The starting design was a 116-residue nanobody (VHH) modelled against the probable chemoreceptor glutamine deamidase CheD from Pararhodospirillum. None of the binders was made or assayed, so all structures and binding effects are predictions.

Target sequence: MIPMTNDPTISRRRVVDPRTGSTLIRLQRSEHHVSRVLSEVLSCEIAACVALCVHDGQRSLGGMMSVLLPARSQDAMVSAACERYGVHVLERLFIDLERAGGRRTRLEARLYGGAERDPADLSAGPRTVALIERVLEEWGIVISEQDTGGLNVRRVQFSPVTGRARVSVLDEVRADQILLQEVRRAPVLMHGPSGTIEVYE

Starting binder sequence: QVQLVESGGGLVQPRGSLRLSCAASGFTFSSNDMSWYRQAPGKEREMVSTIDSNGALTNYSDSVKGRFTISRDNAKNTVYLHMNSLKPEDTAVYYCNAFIRYLDPWGQGTQVTVSS

Folding the sequences together gives this model.
């Protein structure tokens, strides 16, 4: 469990529902969380970002991540670095999932978000969906539900232990707030001193 | 030392009932979720049911939903599985389990056999 604190490496928020005792854990762009606790619910509000939810039904655990690829670049090195960045975000989720006792071969995946709303690159959401689809296919992970693309801004709530998800469409006032948050958390890609592309989150 | 001891298994006819118990020690039982799993011959262990630490939330696999009921008694450090309308497909060794920090303790299991 990662508490909401002043620690710059921890950005998740926890809220306990006093009626049920469920704990809501909020995720932002490029964050992930794995849970084995029945009362924990993972949540994100996403416009162009894509939420990936994964569930190992045999071990009753799962996780969620939110990710959005950087805007397209004509520089081939920058373009390749963007794809590596996206794969790296997925790998972090799956490393933690395996450490918690999950196995890729048992996973069921759900995808949400990826709206054509990123002001820097309207294609970023759809491109992120396509990357995730490709990686999941390579890893043999079945996508059981998908609600991606279009213009909707969504709230996703996911129970890692049960594998159940709830998706709501947000109004445009909230959508503007979510878009601003996504832009503020964009990674920075730069040519480094060594001549490679460095990614700063 | 964490210990989980299952009991209550046996041979039962189809449509019969059994109650399994799991006695737990060596950890703060009332602070932890508890689960029942089962393993049939030649198959991987699968989730049957999970109950949260205070008993307010439960989850069941689709194959047992409506027939099995999980419960817990935190004063006795015991989790139960009430199994009704038993079928031959329910034949398995039943285990209780808890995720405790970096530990994933399992009991020794109790055999449930439903005659065909």
């Amino acid at each position: 469990m990662i508490p909401m604190t002043n620690d710059p490496t921890i950005s998740r928020r926890r809220v306990v529902d006093p009626r049920t005792g469920s704990t809501l854990i909020r995720l932002q762009r490029s964050e992930h969380h794995v849970s084995r606790v029945l009362s924990e619910v993972l949540s994100c509000e996403i416009a162009a970002c894509v939420a990936l939810c994964v569930h190992d039904g045999q071990r009753s655990l799962g996780g969620m991540m939110s990710v959005l690829l950087p805007a397209r670049s004509q520089d081939a090195m920058v373009s390749a670095a963007c794809e590596r960045y996206g794969v790296h975000v997925l790998e972090r989720l799956f490393i933690d999932l395996e450490r918690a006792g999950g196995r890729r071969t048992r996973l069921e995946a759900r995808l949400y978000g990826g709206a054509e709303r990123d002001p820097a690159d309207l294609s970023a959401g759809p491109r992120t969906v396509a990357l995730i689809e490709r990686v999941l296919e390579e890893w043999g992970i079945v996508i059981s539900e998908q609600d991606t693309g279009g213009l909707n801004v969504r709230r996703v709530q996911f129970s890692p232990v049960t594998g159940r998800a709830r998706v709501s469409v947000l109004d445009e006032v909230r959508a503007d707030q979510i878009l601003l948050q996504e832009v503020r958390r964009a990674p920075v890609l730069m040519h480094g001193p060594s001549g490679t592309i460095e990614v700063y989150e | 030392q964490v210990q989980l001891v299952e009991s209550g298994g046996g041979l039962v006819q189809p449509r019969g009932s059994l109650r399994l118990s799991c006695a737990a020690s060596g950890f703060t039982f009332s602070s932890n979720d508890m689960s029942w799993y089962r393993q049939a011959p030649g198959k991987e262990r699968e989730m049957v049911s999970t109950i949260d630490s205070n008993g307010a939330l439960t989850n069941y696999s689709d194959s047992v939903k409506g027939r099995f009921t999980i419960s817990r008694d935190n004063a006795k450090n015991t989790v139960y599985l009430h199994m009704n309308s038993l079928k031959p497909e329910d034949t398995a060794v039943y285990y209780c389990n808890a995720f405790i920090r970096y530990l994933d303790p399992w009991g020794q299991g109790t055999q449930v056999t439903v005659s065909s």

Residues are numbered sequentially along each chain, not by an antibody scheme. The binder's CDR2 residues T50, D52 and L57 gathered around target L38, whose backbone formed a hydrogen bond with D33 of CDR1. Target R59 met framework residues Y37 and W106 and CDR3 residues F99 and D104. CDR3 also reached target R36, while framework E44 and R45 hydrogen-bonded to target Q58.

The first design combined L57F, F99Y and R101Q. Binder L57 had rested on target L38 and S39, F99 had lain against target R36 and R59, and the R101 backbone had hydrogen-bonded to R36. The predicted effect was strongly negative. No reliable pose emerged, and the loss could not be assigned to any one mutation.

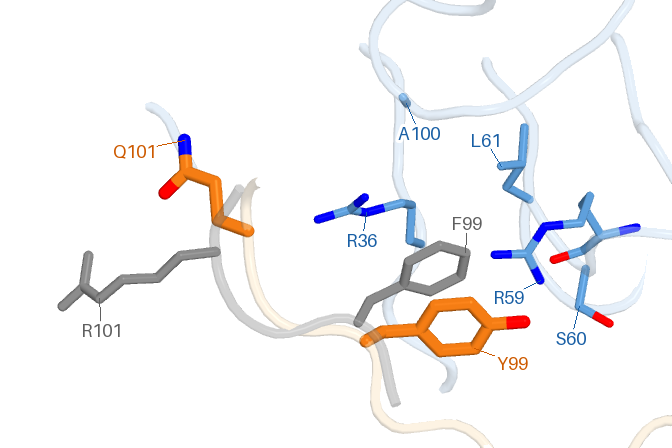
F99Y and R101Q overlaid on the earlier pose near target R36 and R59, with old side chains gray, new ones orange and target residues blue. Here and below, any dashes link polar atoms that lie close in one sampled model; the text follows the consensus of the predictions, so the two can differ.

F29L changed a CDR1 residue that had no lasting contact with the target. The design came out behind in the prediction. Leucine made no steady contact either, so any effect was probably indirect, perhaps through loop packing.

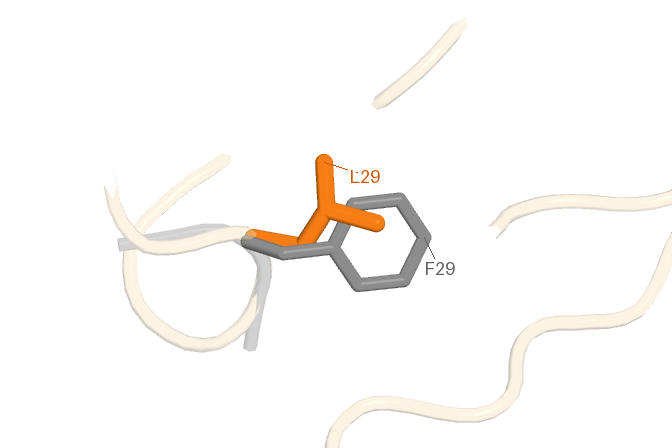
F29L, with no target residue near enough to draw.

I51T and T58L altered two CDR2 residues that grazed target L38, while F99W enlarged the ring against target R36 and R59. The set was predicted to be harmful. W99 kept both arginines and added target L61, and binder N59 replaced D52 against L38. The added contact may have been outweighed by disturbed CDR2 packing.

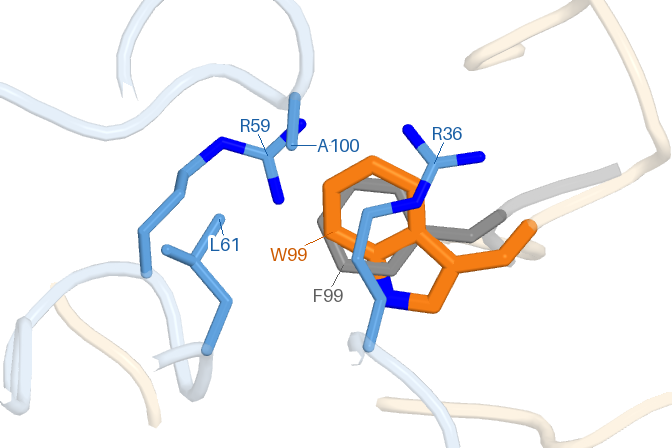
F99W beside target R36, R59 and L61.

D104E lengthened the CDR3 side chain that formed a salt bridge with target R59. It was expected to reduce affinity. Glutamate only brushed R59, and binder Y37 lost a hydrogen bond and packing with that arginine. The charge was unchanged, suggesting that the extra methylene misplaced the carboxylate.

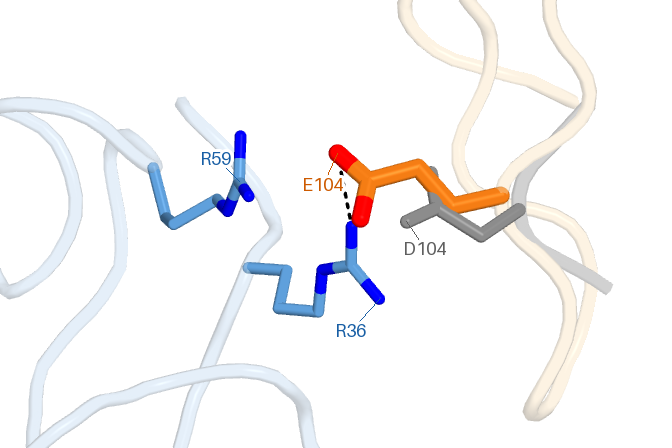
D104E with target R36 and R59.

The next design carried D33E, F99L and R101E. D33 had bonded to the target L38 backbone, F99 had contacted target R36 and R59, and R101 had bonded to R36 through its backbone. This variant fell far behind in the prediction. It could not be placed with confidence, possibly because several interface contacts were disturbed at once.

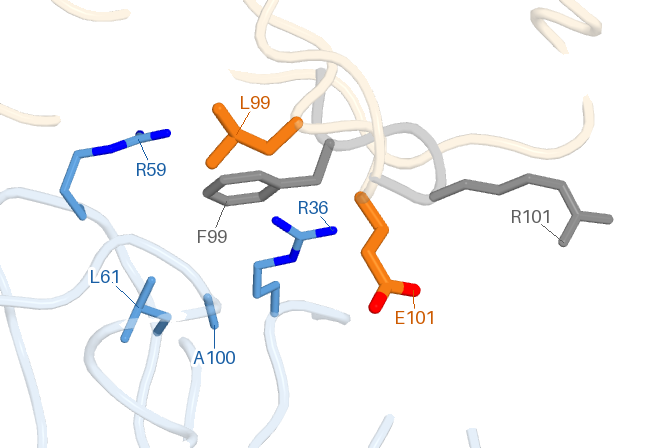
R101E and F99L overlaid on the earlier pose near target R36 and R59.

N32Y put an aromatic ring at a CDR1 position with no steady target contact. The mutation was predicted to be helpful and was carried forward. Y32 lay against target M1, where its larger ring plausibly offered the methionine a surface that asparagine could not.

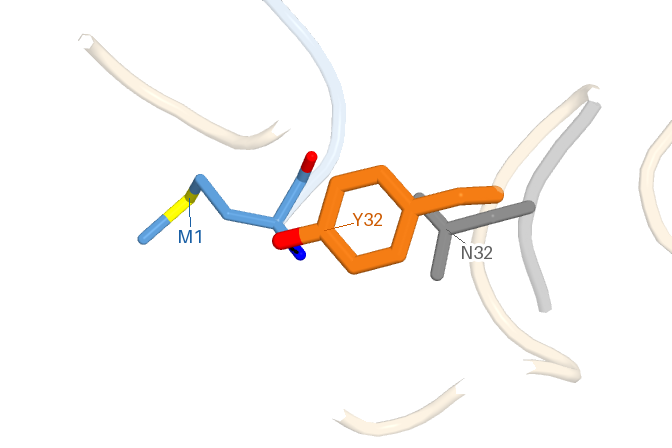
N32Y beside target M1.

D52F, N97H and F99I were made on this new background, in which D52 touched target L38, N97 of CDR3 hydrogen-bonded to target R59, and F99 contacted target R36, R59 and L61. Together they were expected to reduce affinity sharply. No dependable pose was found. Crowding at L38 or poorer packing around R59 could have been responsible.

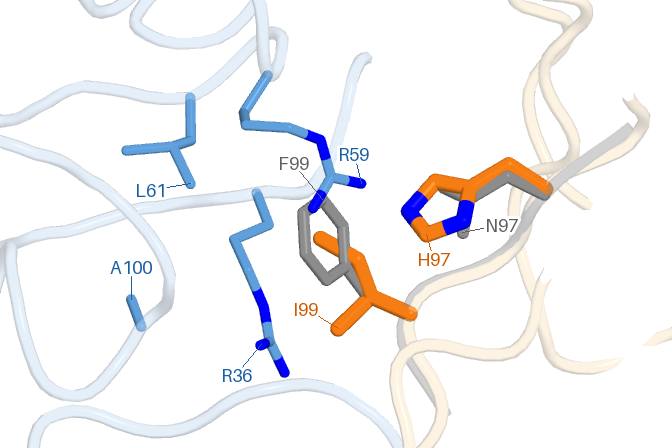
F99I and N97H superimposed on the earlier pose near target R36, R59 and L61.

R101I replaced a CDR3 arginine that leaned on target M1 and made a backbone hydrogen bond to target R36. It was predicted to be very harmful, and the binding position became uncertain. Isoleucine retains the backbone groups, so the loss probably arose from the side chain, whose branching or missing charge may have reshaped the loop.

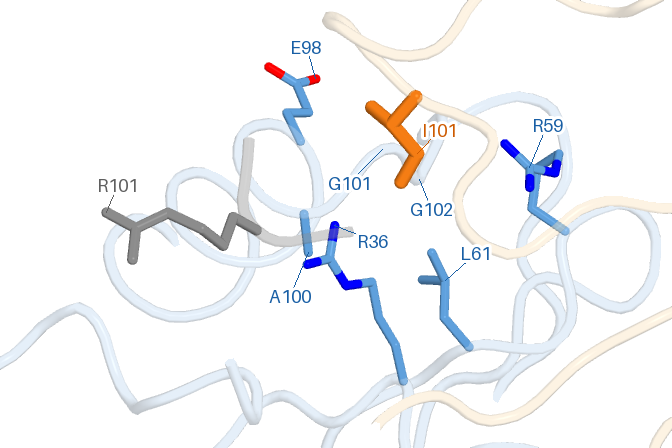
R101I laid onto the earlier pose near target R36, R59 and E98.

Y32N, R101S and L103E changed both binder residues lying against target M1, including the one bonded to target R36, along with CDR3 residue L103, which had no steady contact. The design came out far behind in the prediction. Its pose was unresolved, as with each earlier replacement of R101, although the reversal at position 32 may have contributed.

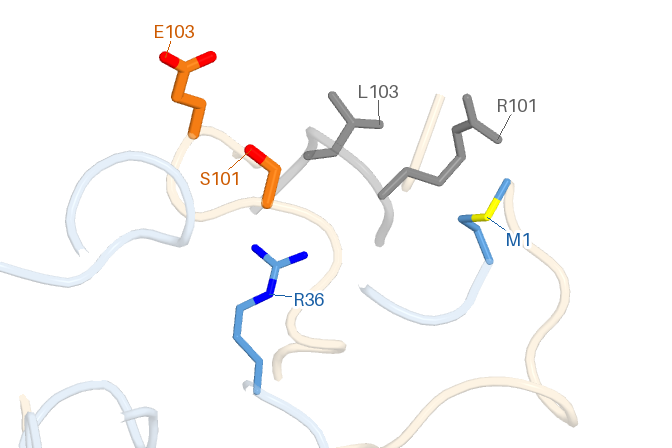
R101S and L103E overlaid on the earlier pose with target M1 and R36.

A56G removed a methyl group from a CDR2 residue without persistent target contact. It was predicted to be harmless but brought no gain and was not kept. Glycine found no partner, and binder Y32 lost its contact with target M1, which cast doubt on that contact as the whole explanation for N32Y.

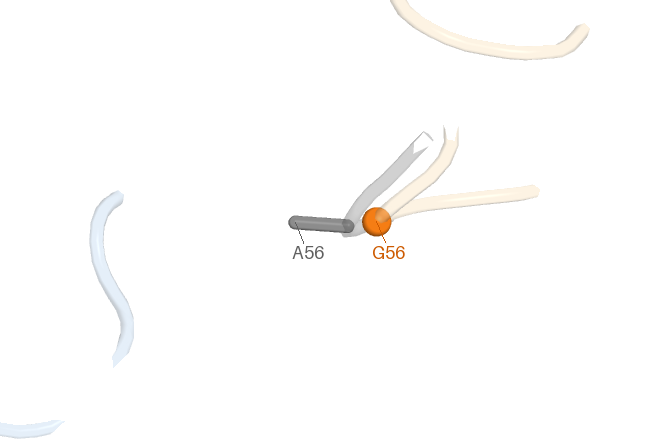
A56G, with no target residue within drawing range.

D52N neutralized the CDR2 aspartate beside target L38. The predicted effect was large and negative. N52 still touched L38 and binder E44 gained packing on target Q58, but Y32 left target M1 and R101 lost its backbone bond to target R36. The cost may therefore have arisen away from the mutated site.

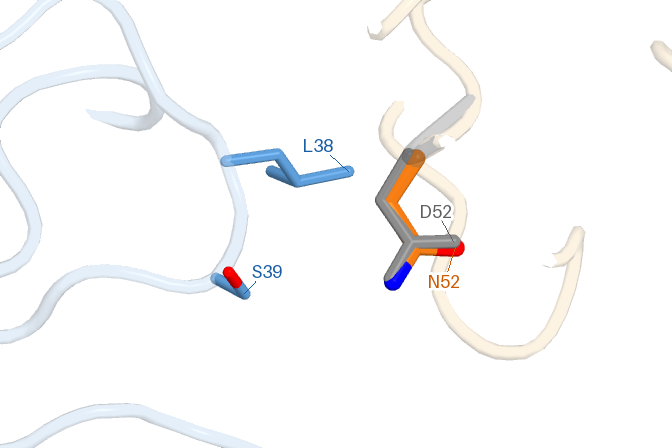
D52N beside target L38 and S39.

D52N was then combined with S53P in CDR2 and I100N in CDR3. Of the old residues, only D52 had steadily touched the target, at L38. This design came out ahead in the prediction and became the best design so far. The pose shifted, and N52 hydrogen-bonded to the target T20 backbone while staying against L38. In the framework, E44 gained a salt bridge with target R106, and M47 formed a backbone-to-backbone bond with target Q58 and rested on target S60. The contacts of binder Y32 with M1, F99 with R59 and the R101 backbone with R36 were lost. Neither P53 nor N100 made steady contact, but given the result for D52N alone, one or both probably favored a pose in which the asparagine could donate its hydrogen bond.

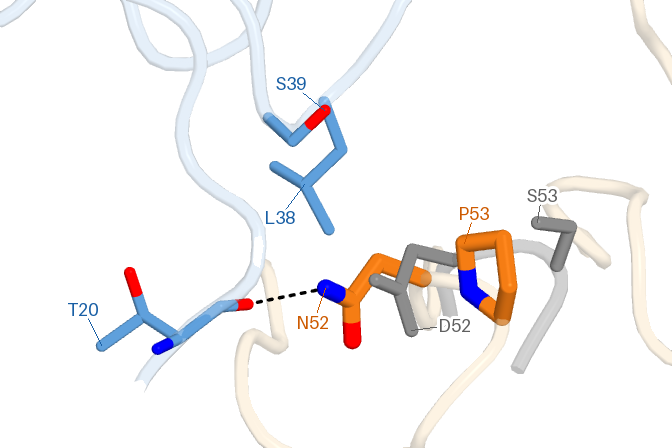
D52N and S53P near target T20, L38 and S39.

On that background, S31N in CDR1 was joined by A56G and L103E. A56 had grazed target T20, and the other two had no stable contact. The design was about level in the prediction and was not retained. None of the new residues engaged the target. Binder F99 and R101 gained contact with target V37 while R45 lost its backbone bond to target Q58, perhaps an even exchange.

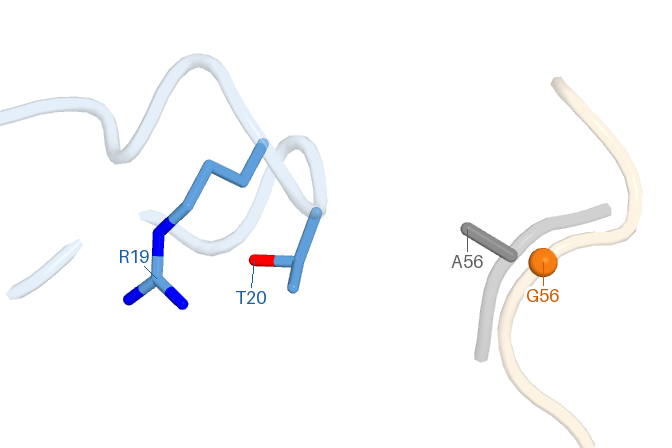
A56G near target R19 and T20.

D104Y replaced the aspartate that, in the shifted pose, formed a salt bridge with target R36. It was expected to reduce affinity greatly. Tyrosine hydrogen-bonded to R36 and lay against it, binder F99 gained target V37, and E44 lost its hydrogen bond to target Q58. Neutral contacts apparently could not substitute for the charge pair.

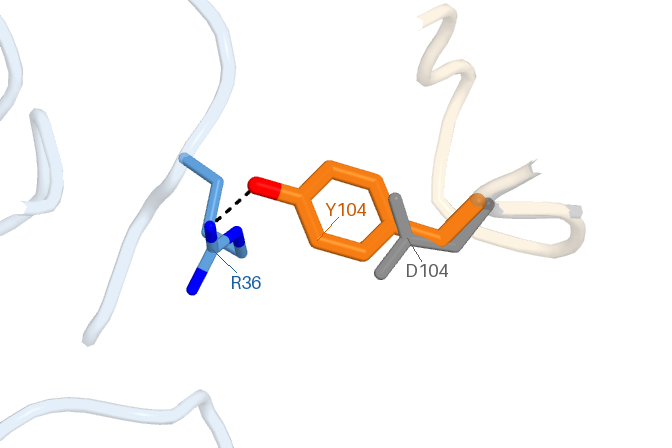
D104Y beside target R36.

L103E was tried alone, at a position still lacking steady target contact. Its predicted effect was neutral, and leucine was retained. Glutamate also found no partner, which probably explains why an extra negative charge brought nothing at this arginine-rich site.

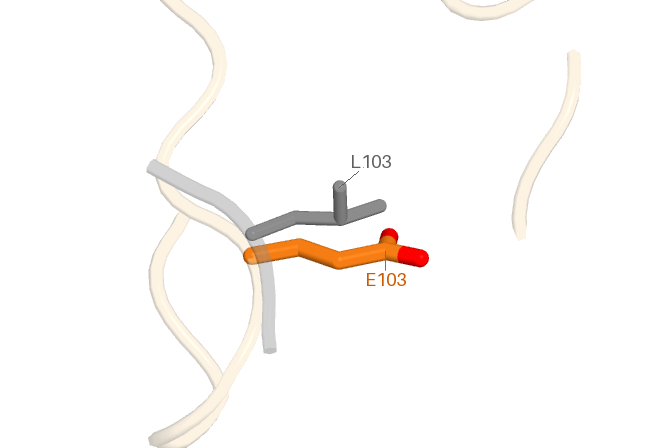
L103E, with no target residue close enough to show.

F29L was revisited in the shifted pose, where F29 again had no regular target contact. Predicted affinity was essentially unchanged, and the mutation was not adopted. L29 stayed out of the interface, while binder Y37 gained packing on target R59. The contacts did not clearly explain why this mutation had been costly earlier.

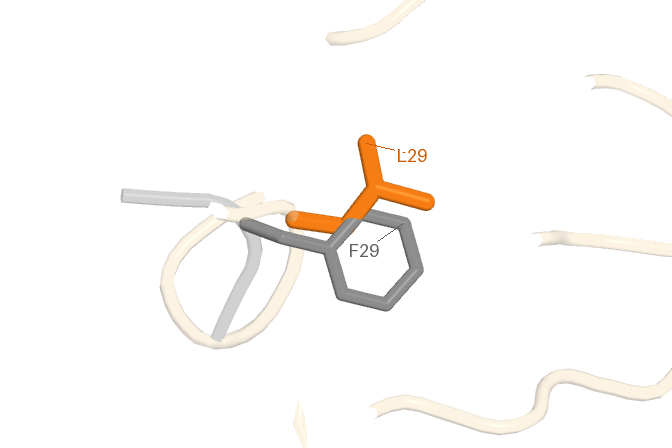
F29L, without any target residue in drawing range.

N54P, L57Y and D104N were introduced together. N54 in CDR2 had lightly touched target R19, T20 and G21, L57 had rested on target L38 and S39, and D104 had paired with target R36. The combination was predicted to be very harmful. P54 brushed only T20, while Y57 kept the leucine's contacts and added target T20 and S22. Binder N104 and N97 hydrogen-bonded to R36, and R45 lost its bond to target Q58. The missing salt bridge was a plausible cause, as with D104Y, but was not isolated.

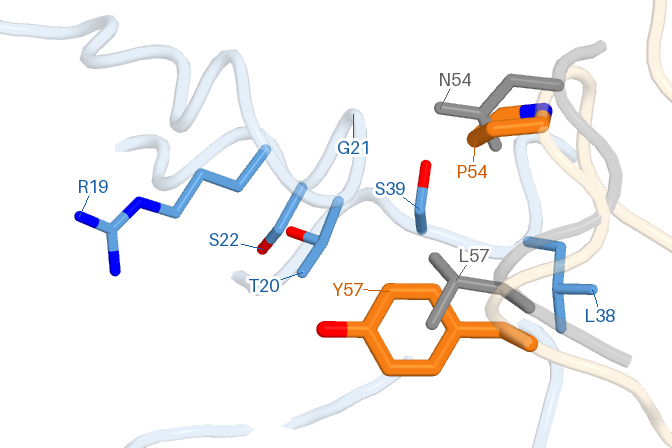
L57Y and N54P near target T20, S22, L38 and S39.

L57R put a charged side chain in place of the leucine against target L38 and S39. The design finished far behind in the prediction, with no well-defined pose. Arginine was probably a poor partner for nonpolar L38 and may have been repelled by the site's positive charge.

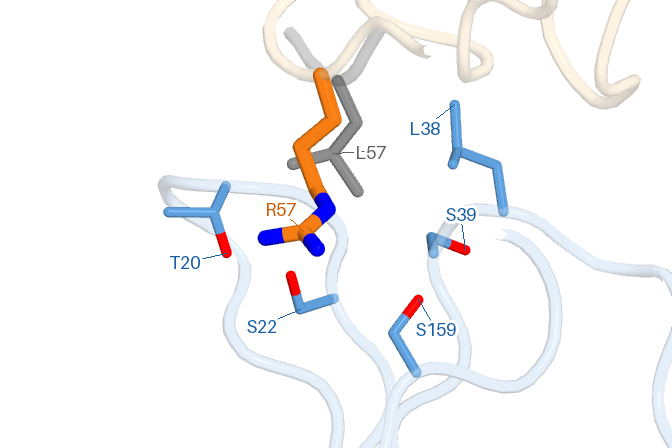
L57R superimposed on the earlier pose near target T20, S22, L38 and S39.

The best design overall carried N32Y, D52N, S53P and I100N. It came out far ahead of the starting design in the prediction, with a confidently modelled interface.

Final binder sequence: QVQLVESGGGLVQPRGSLRLSCAASGFTFSSYDMSWYRQAPGKEREMVSTINPNGALTNYSDSVKGRFTISRDNAKNTVYLHMNSLKPEDTAVYYCNAFNRYLDPWGQGTQVTVSS

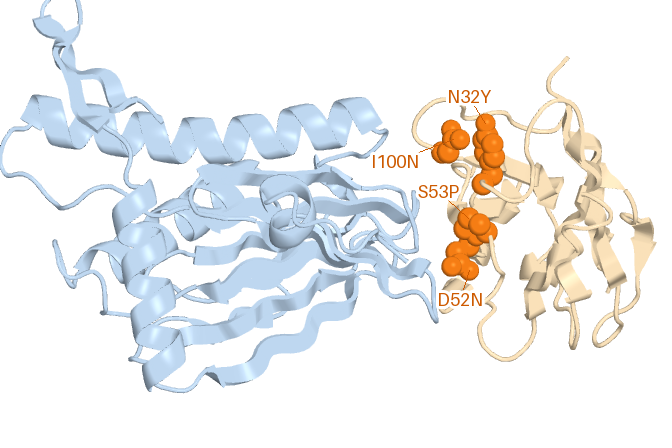
The final complex, with the target pale blue, the binder pale orange and side chains that differ from the start as orange spheres.

Overall, the predictions favored a binder that surrounded target L38 with uncharged side chains and met the target's arginines with well-placed acids. Binder T50, N52 and L57 covered L38, D33 bonded to its backbone, and N59 rested on target T162. Asparagine at 52 also reached the target T20 backbone, but was favored only alongside S53P and I100N. Target R36 was met by F99 and a short acid at 104, and target R103 and R106 by E44. Framework residues 44 to 47 lined target Q58, and Y37 bonded to the target R59 backbone, though none of these was varied. Tyrosine at 32 was favored when introduced, although its contact did not persist.

The predictions argued against lengthening or neutralizing D104, placing arginine at 57, or making D52N alone. They also supported keeping F99, which was changed only in combinations, and R101, which was changed only before the pose shifted. Larger aromatic residues at 57, 99 or 104 sometimes added contacts, but no design carrying them was expected to enhance affinity.